# Mutating a minibinder against a UbiC transcription regulator-associated domain

The target, a UbiC transcription regulator-associated domain-containing protein from unclassified Syntrophobacterales: MKAQGLEVETKLILKEIIEPDEEITAALKLTKPVRALKIQRLRIVKGEPMALQTAFMPANLCENLMKEDLESQSLNRLFQEQCNIRLSRSEIWIEAPIISKKEKKLLGNPRVPLFLAVVGVTFDQDDKPVRFSRGIFRGDRVRLKISDSSVFELDYSSLLG

The starting 80-residue minibinder: MPNENEVVIEKMDVTYKGGVLTINALVLLRGRRWTVELEFPTDDESEEEEPISEKQYEVLRDFFLDIVDPVLFHLDYLRQ

A model of the two together, with the target as the first chain:
Amino acid sequence: MKAQGLEVETKLILKEIIEPDEEITAALKLTKPVRALKIQRLRIVKGEPMALQTAFMPANLCENLMKEDLESQSLNRLFQEQCNIRLSRSEIWIEAPIISKKEKKLLGNPRVPLFLAVVGVTFDQDDKPVRFSRGIFRGDRVRLKISDSSVFELDYSSLLG
Amino acid sequence: MPNENEVVIEKMDVTYKGGVLTINALVLLRGRRWTVELEFPTDDESEEEEPISEKQYEVLRDFFLDIVDPVLFHLDYLRQ
């Protein structure tokens, strides 16, 4: 047994098939019967809740995920591998959300009540929506930086060549 | 090519120092590479780096992908 310095864990809060609200129903273009698989996971670093990540998907598309261990496996990998879905694009937005009492409690009732949400809809190759995602982060506990590295594709090809 | 529509982490470095968890990754989507950095400050001000177990690395990989996957699919689509 080795000493561990950093504690990182995921807690599965919810995994169930539900009838979602109007926003989710519209975003996923659900038809009768209106049912979605809802998965909610809490990310904890060094004992502090950092993120609450919720995903919805059409129930008839991905019921195989009900059987999987979502505390130690990538939801994204399982989604593509187990649901046989070829993803095409996403639409995302970033907001300062209004969060519920339940969400705030799950995030540890932080002293600084600032939150960041990354929300998105992901589509398959036929442009059908297959996943609605809402990641809520403590706003004092996250920074995301993305840079486009495509300029170097030509350089690495000639260096290896 | 079945996994060409998958966000693939080519390299991921995880450090925890000074109470900040940092994930630096080189990510591939449809032949295009992206550099992504996530920082998660905590109240802990440890100056020592803490080791990351293989299990913890996989949890962080999943966490990272849940955040980044839809963003990269969006950015890749806008490039088209």

The binder's third strand pairs with the target strand around Arg143 to Ser147, while its helix lies across target Val8, Arg43, Asn76 and Ser90. All structures and binding effects here are computed, not measured. Each round mutates the parent, the best binder so far, and is compared with it.

## 1. What does Asp69Glu do?

It is predicted to be advantageous and is carried forward. This helix position keeps its salt bridge to target Arg131 and trades packing against target Asn76 for a hydrogen bond to Gln80. The longer acid probably reaches its polar partners more easily.

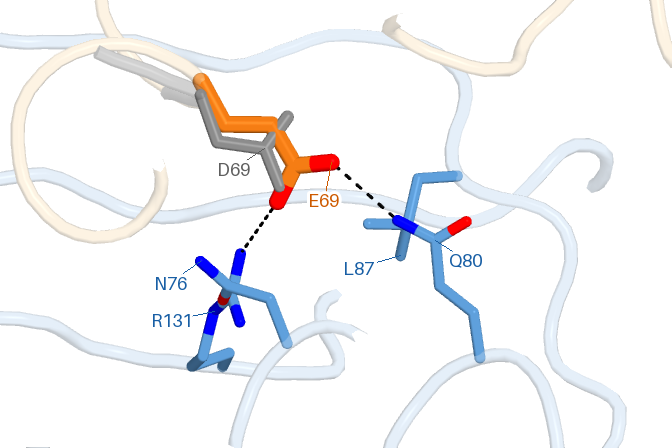
Asp69Glu with target Asn76, Gln80, Leu87 and Arg131 (old side chain gray, new orange, target blue). The close-ups each come from a single predicted structure, whose polar contacts are dashed; only those that persist from model to model count as bonds in the text.

## 2. How does Ala25Tyr fare?

The mutation is predicted to be severely damaging, and no reliable complex emerges. Ala25, on the binder's second strand, has no lasting target contact, so lost interactions cannot explain this. A bulky ring may disturb the binder's own fold.

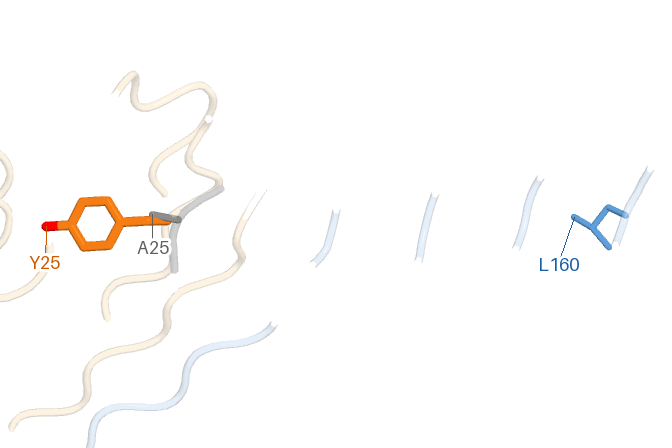
Ala25Tyr with target Leu160.

## 3. What follows from Leu65Ala?

This is predicted to be highly damaging, leaving the binder's placement uncertain. Leu65 hydrogen-bonds to target Asn76 through its backbone, which alanine could also do. Its side chain may instead support the binder's helix.

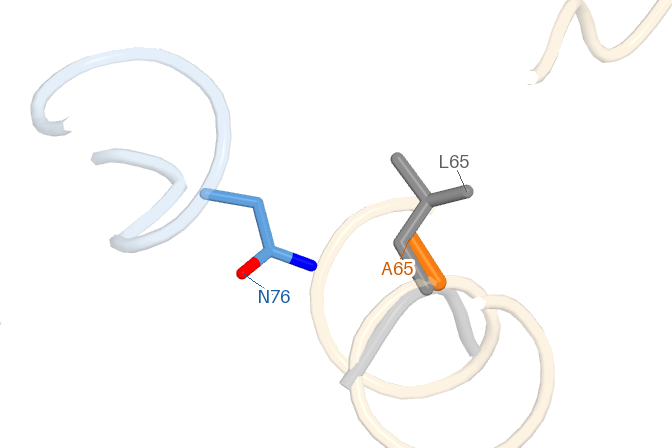
Leu65Ala with target Asn76.

## 4. What about Asp13Gly/Trp34Arg/Glu37Asp?

The set is predicted to be damaging. On the pairing strand, Arg34 swaps tryptophan's packing against target Asp148 for a salt bridge, and Asp37 retains backbone pairing with target Lys145. However, binder Thr35 loses its hydrogen bonds to target Ser149. Gly13 only grazes the target and may loosen the first strand, but no single cause is isolated.

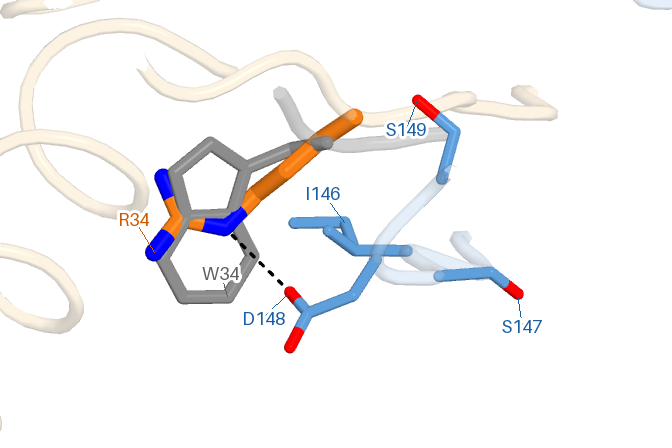
Trp34Arg with target Ile146, Ser147, Asp148 and Ser149.

## 5. Does Val59Phe make a difference?

It is predicted to be tolerated, with no real change, so the parent stays. The ring extends this helix position's packing from target Val8 to Glu9 and Thr10. Meanwhile binder Pro51 loses contact with target Gly5 and Leu6, perhaps cancelling any gain.

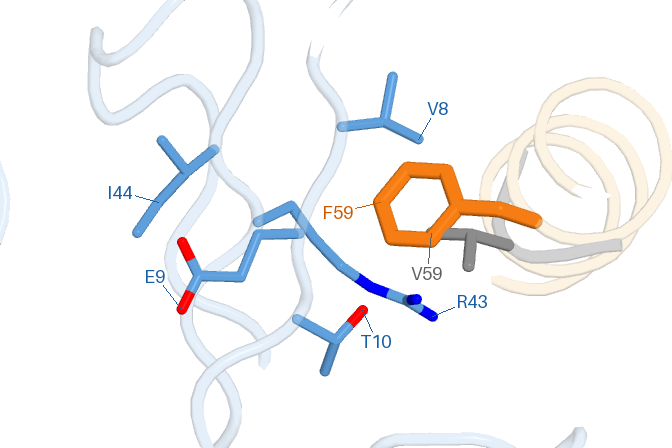
Val59Phe with target Val8, Glu9, Thr10, Arg43 and Ile44.

## 6. How does Asp13Tyr/Leu38Val/Tyr77Met compare?

Together these are predicted to be damaging. Tyr13 adds packing against target Tyr156 and Leu160, and Met77 still meets target Arg89. The shorter Val38 hardly reaches target Leu144, and binder Arg33 loses backbone pairing with target Ser149. A looser pairing strand is a plausible cause.

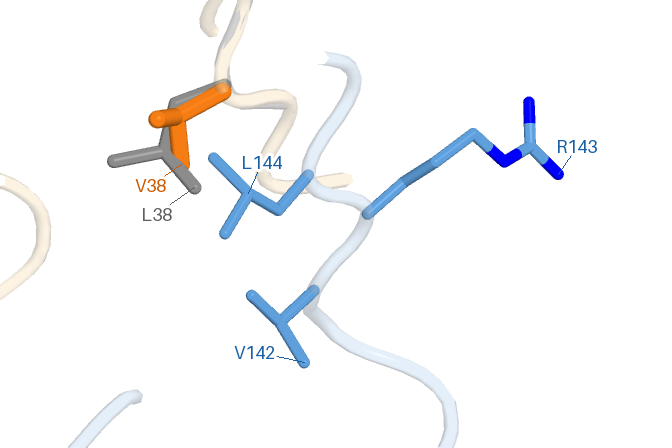
Leu38Val with target Val142, Arg143 and Leu144.

## 7. What happens with Val36Ile/Glu69Leu/Leu72Gln?

The trio is predicted to be severely damaging, yielding no trustworthy binding arrangement. In the parent, Val36 and Leu72 both rest on target Ile146, a hydrophobic spot that glutamine may suit poorly. Leucine also cannot reproduce Glu69's bonds to target Gln80 and Arg131. Individual effects remain unresolved.

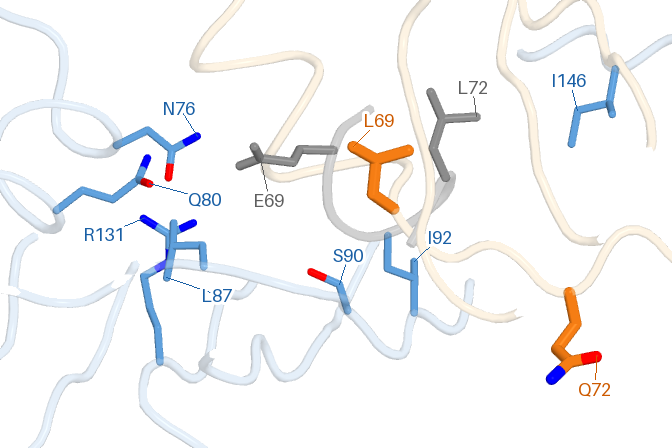
Glu69Leu/Leu72Gln with target Asn76, Gln80, Arg131 and Ile146.

## 8. What does Pro41Ile/Gln56Val/Phe73Tyr bring?

The combination is predicted to be advantageous and becomes the parent. Unlike proline, Ile41 has a backbone NH, and it pairs with target Arg141, extending the shared sheet. Val56 gives up glutamine's contacts with target Leu6 to pack against Val8. Tyr73 covers target Leu87 to Ser90, as phenylalanine does. The added pairing may help, though credit belongs to the set.

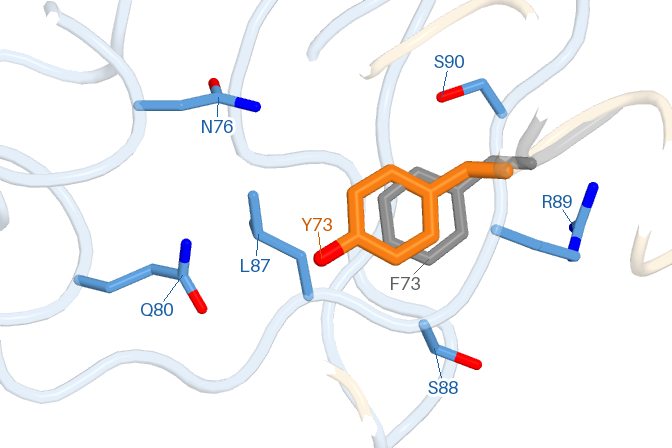
Phe73Tyr with target Leu87, Ser88, Arg89 and Ser90.

## 9. How does Leu21Val/Arg30Pro/Glu37Pro turn out?

It is predicted to be highly damaging, and the binder cannot be placed reliably. Pro37 lacks the NH needed for full backbone pairing with target Lys145, making it a likely contributor. The other mutations put at risk Leu21's packing against target Leu6 and Val45 and Arg30's hydrogen bond to target Ser88.

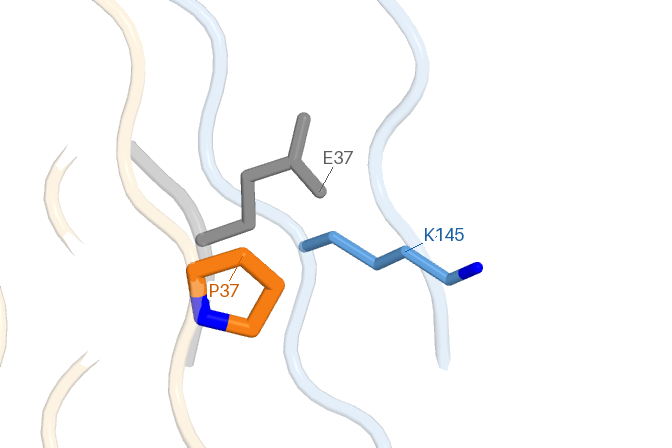
Glu37Pro with target Lys145.

## 10. What comes of Arg33Glu/Glu39Trp/Tyr73Pro?

These mutations are predicted to be strongly damaging as a group. Glu33 loses backbone pairing with target Ser149. Trp39 stays paired with target Arg143 but forfeits the salt bridge. Pro73 only brushes the surface that tyrosine covers and may distort the helix. Any of these could contribute.

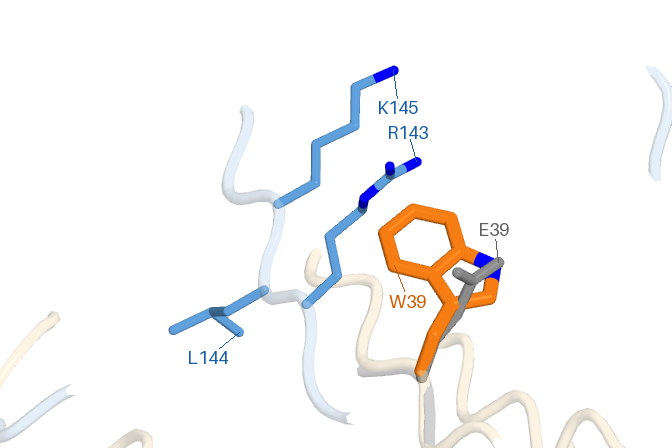
Glu39Trp with target Arg143, Leu144 and Lys145.

## 11. What is the effect of Thr42Tyr?

It is predicted to be severely damaging. Threonine in this loop packs against target Met50, and tyrosine adds target Val45 and Glu48. However, neighbouring binder Asp43 loses its contacts with Glu48, including a backbone hydrogen bond. The ring may displace the loop, although the contacts hardly explain so large an effect.

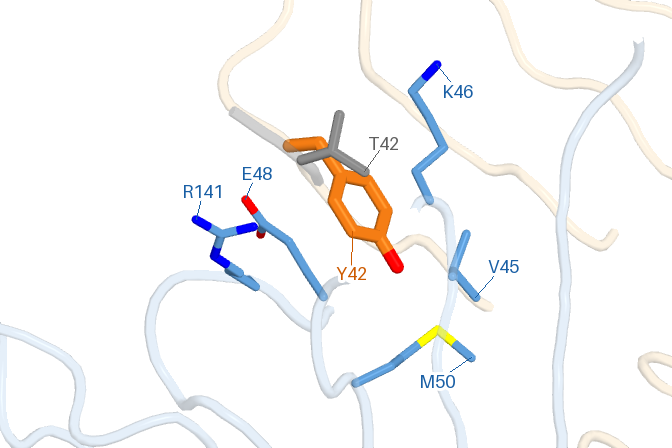
Thr42Tyr with target Val45, Lys46, Glu48, Met50 and Arg141.

## 12. Where does Leu38Ile/Glu69Lys/Leu75Arg lead?

The set is predicted to be highly damaging. Ile38 still meets target Leu144, but Lys69 loses the hydrogen bond to target Asn76, and Arg75 abandons leucine's packing against target Ile146. Positive charge probably suits neither the vicinity of target Arg131 nor that hydrophobic patch.

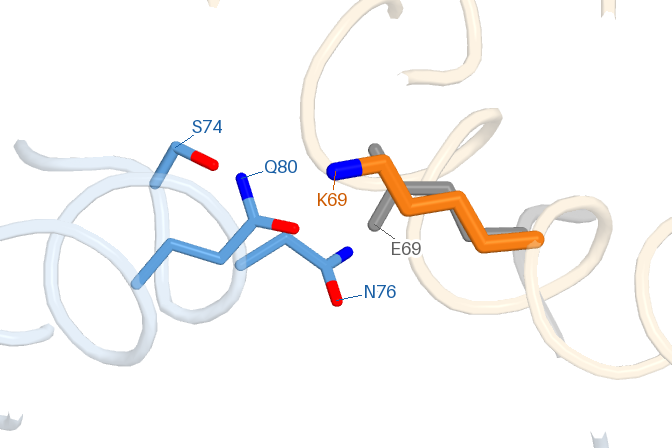
Glu69Lys with target Ser74, Asn76 and Gln80.

## 13. Does Asn3Tyr/Arg33Lys/Pro51Ser change anything?

This trio is predicted to be tolerated, with essentially no effect, and is not kept. Position 3 skims the target with either residue. Lys33 preserves backbone pairing with target Ser149 and adds Ser150, while Ser51 preserves it with target Leu6. Backbone bonds can survive such swaps, which may explain the tie.

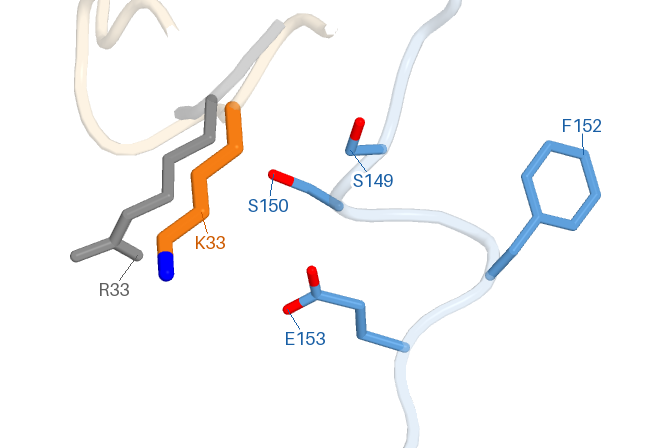
Arg33Lys with target Ser149, Ser150, Phe152 and Glu153.

## 14. What does Tyr16Ala/Phe63Met/Val71Ile do?

The mutations are predicted to be advantageous together and are carried forward. In the helix, the larger Ile71 reaches target Ile92 and Val118 as well as Ile146. Flexible Met63 stays on target Arg43, exchanging Ala51 and Gln53 for Val8. Ala16 keeps target Leu6 but releases Lys46. Better hydrophobic fit is plausible, though no mutation is tested alone.

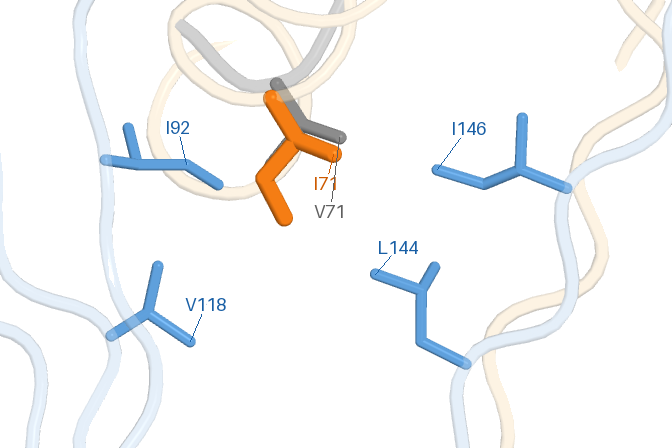
Val71Ile with target Ile92, Val118, Leu144 and Ile146.

## 15. How does Glu6Met/Leu60Ala/Asp66Ser fare?

It is predicted to be tolerated, roughly matching the parent, which stays. Met6 gains packing against target Gln80, while Ala60 loses target Val8. Ser66 replaces aspartate's salt bridges to target Arg41 and Arg43 with hydrogen bonds to Arg43 and Gln53. Those bridges therefore appear dispensable in this combination.

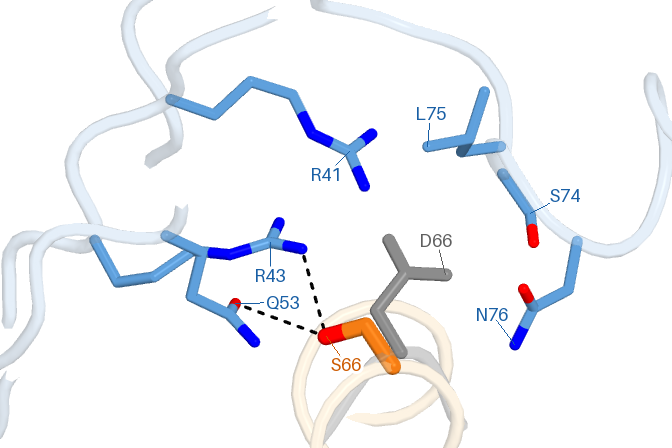
Asp66Ser with target Arg41, Arg43, Gln53, Ser74, Leu75 and Asn76.

## 16. What results from Leu26Val/Leu38Ser/Tyr77Met?

The set is predicted to be strongly damaging. Leu26 has little target contact to lose, and Met77 still meets target Arg89. Small, polar Ser38 scarcely reaches target Leu144. That lost packing may matter, but Tyr77Met accompanies the shortening of Leu38 both here and in round 6, so their effects cannot be separated.

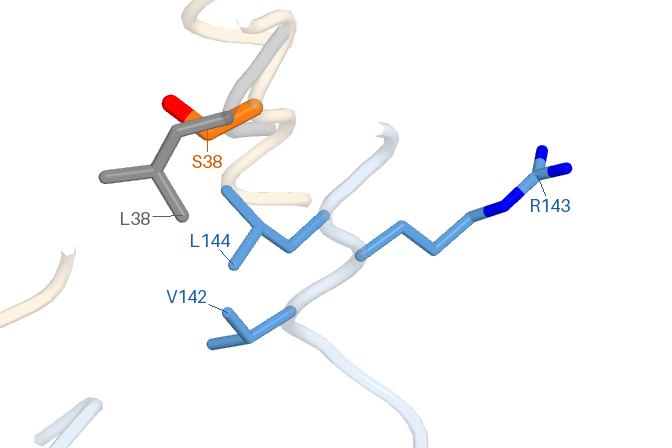
Leu38Ser with target Val142, Arg143 and Leu144.

## The final design

The best binder carries Tyr16Ala/Pro41Ile/Gln56Val/Phe63Met/Asp69Glu/Val71Ile/Phe73Tyr, from rounds 1, 8 and 14. Its interface is modelled with confidence, and it is predicted to be far better than the start.

Its sequence: MPNENEVVIEKMDVTAKGGVLTINALVLLRGRRWTVELEFITDDESEEEEPISEKVYEVLRDMFLDIVEPILYHLDYLRQ

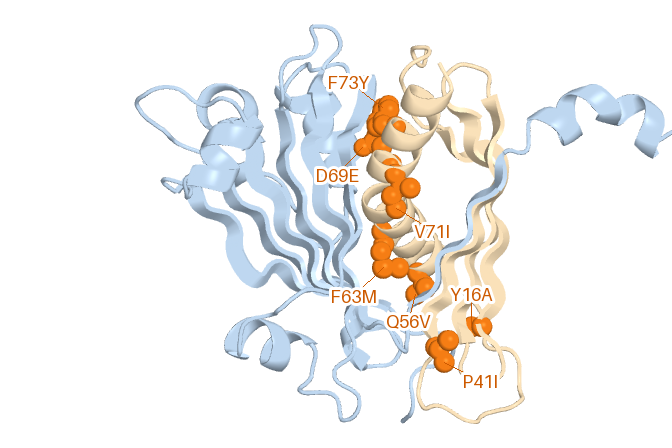
The final complex, target pale blue and binder pale orange, with side chains that differ from the start as orange spheres.

## What does this target want from a binder?

The predictions favor an unbroken strand, binder positions 33 to 41, paired with target Arg141 to Ser149. They also favor hydrophobic side chains at binder 36, 71, 72 and 75 around target Ile146, leucine at 38 against target Leu144, and nonpolar residues at 56 and 63 beside target Val8. The best design has an aromatic ring at 73 over target Leu87 to Ser90 and glutamates at 39 and 69 facing target Arg143 and Arg131. Of these choices, only Glu69 is supported by a single mutation.

Single mutations argue against tyrosine at binder 25 or 42 and alanine at 65. Combined mutations caution, less firmly, against proline in the pairing strand or at 73, polar residues against target Ile146, and a nonpolar or positive residue at 69. Extra contacts alone do not ensure better predicted binding.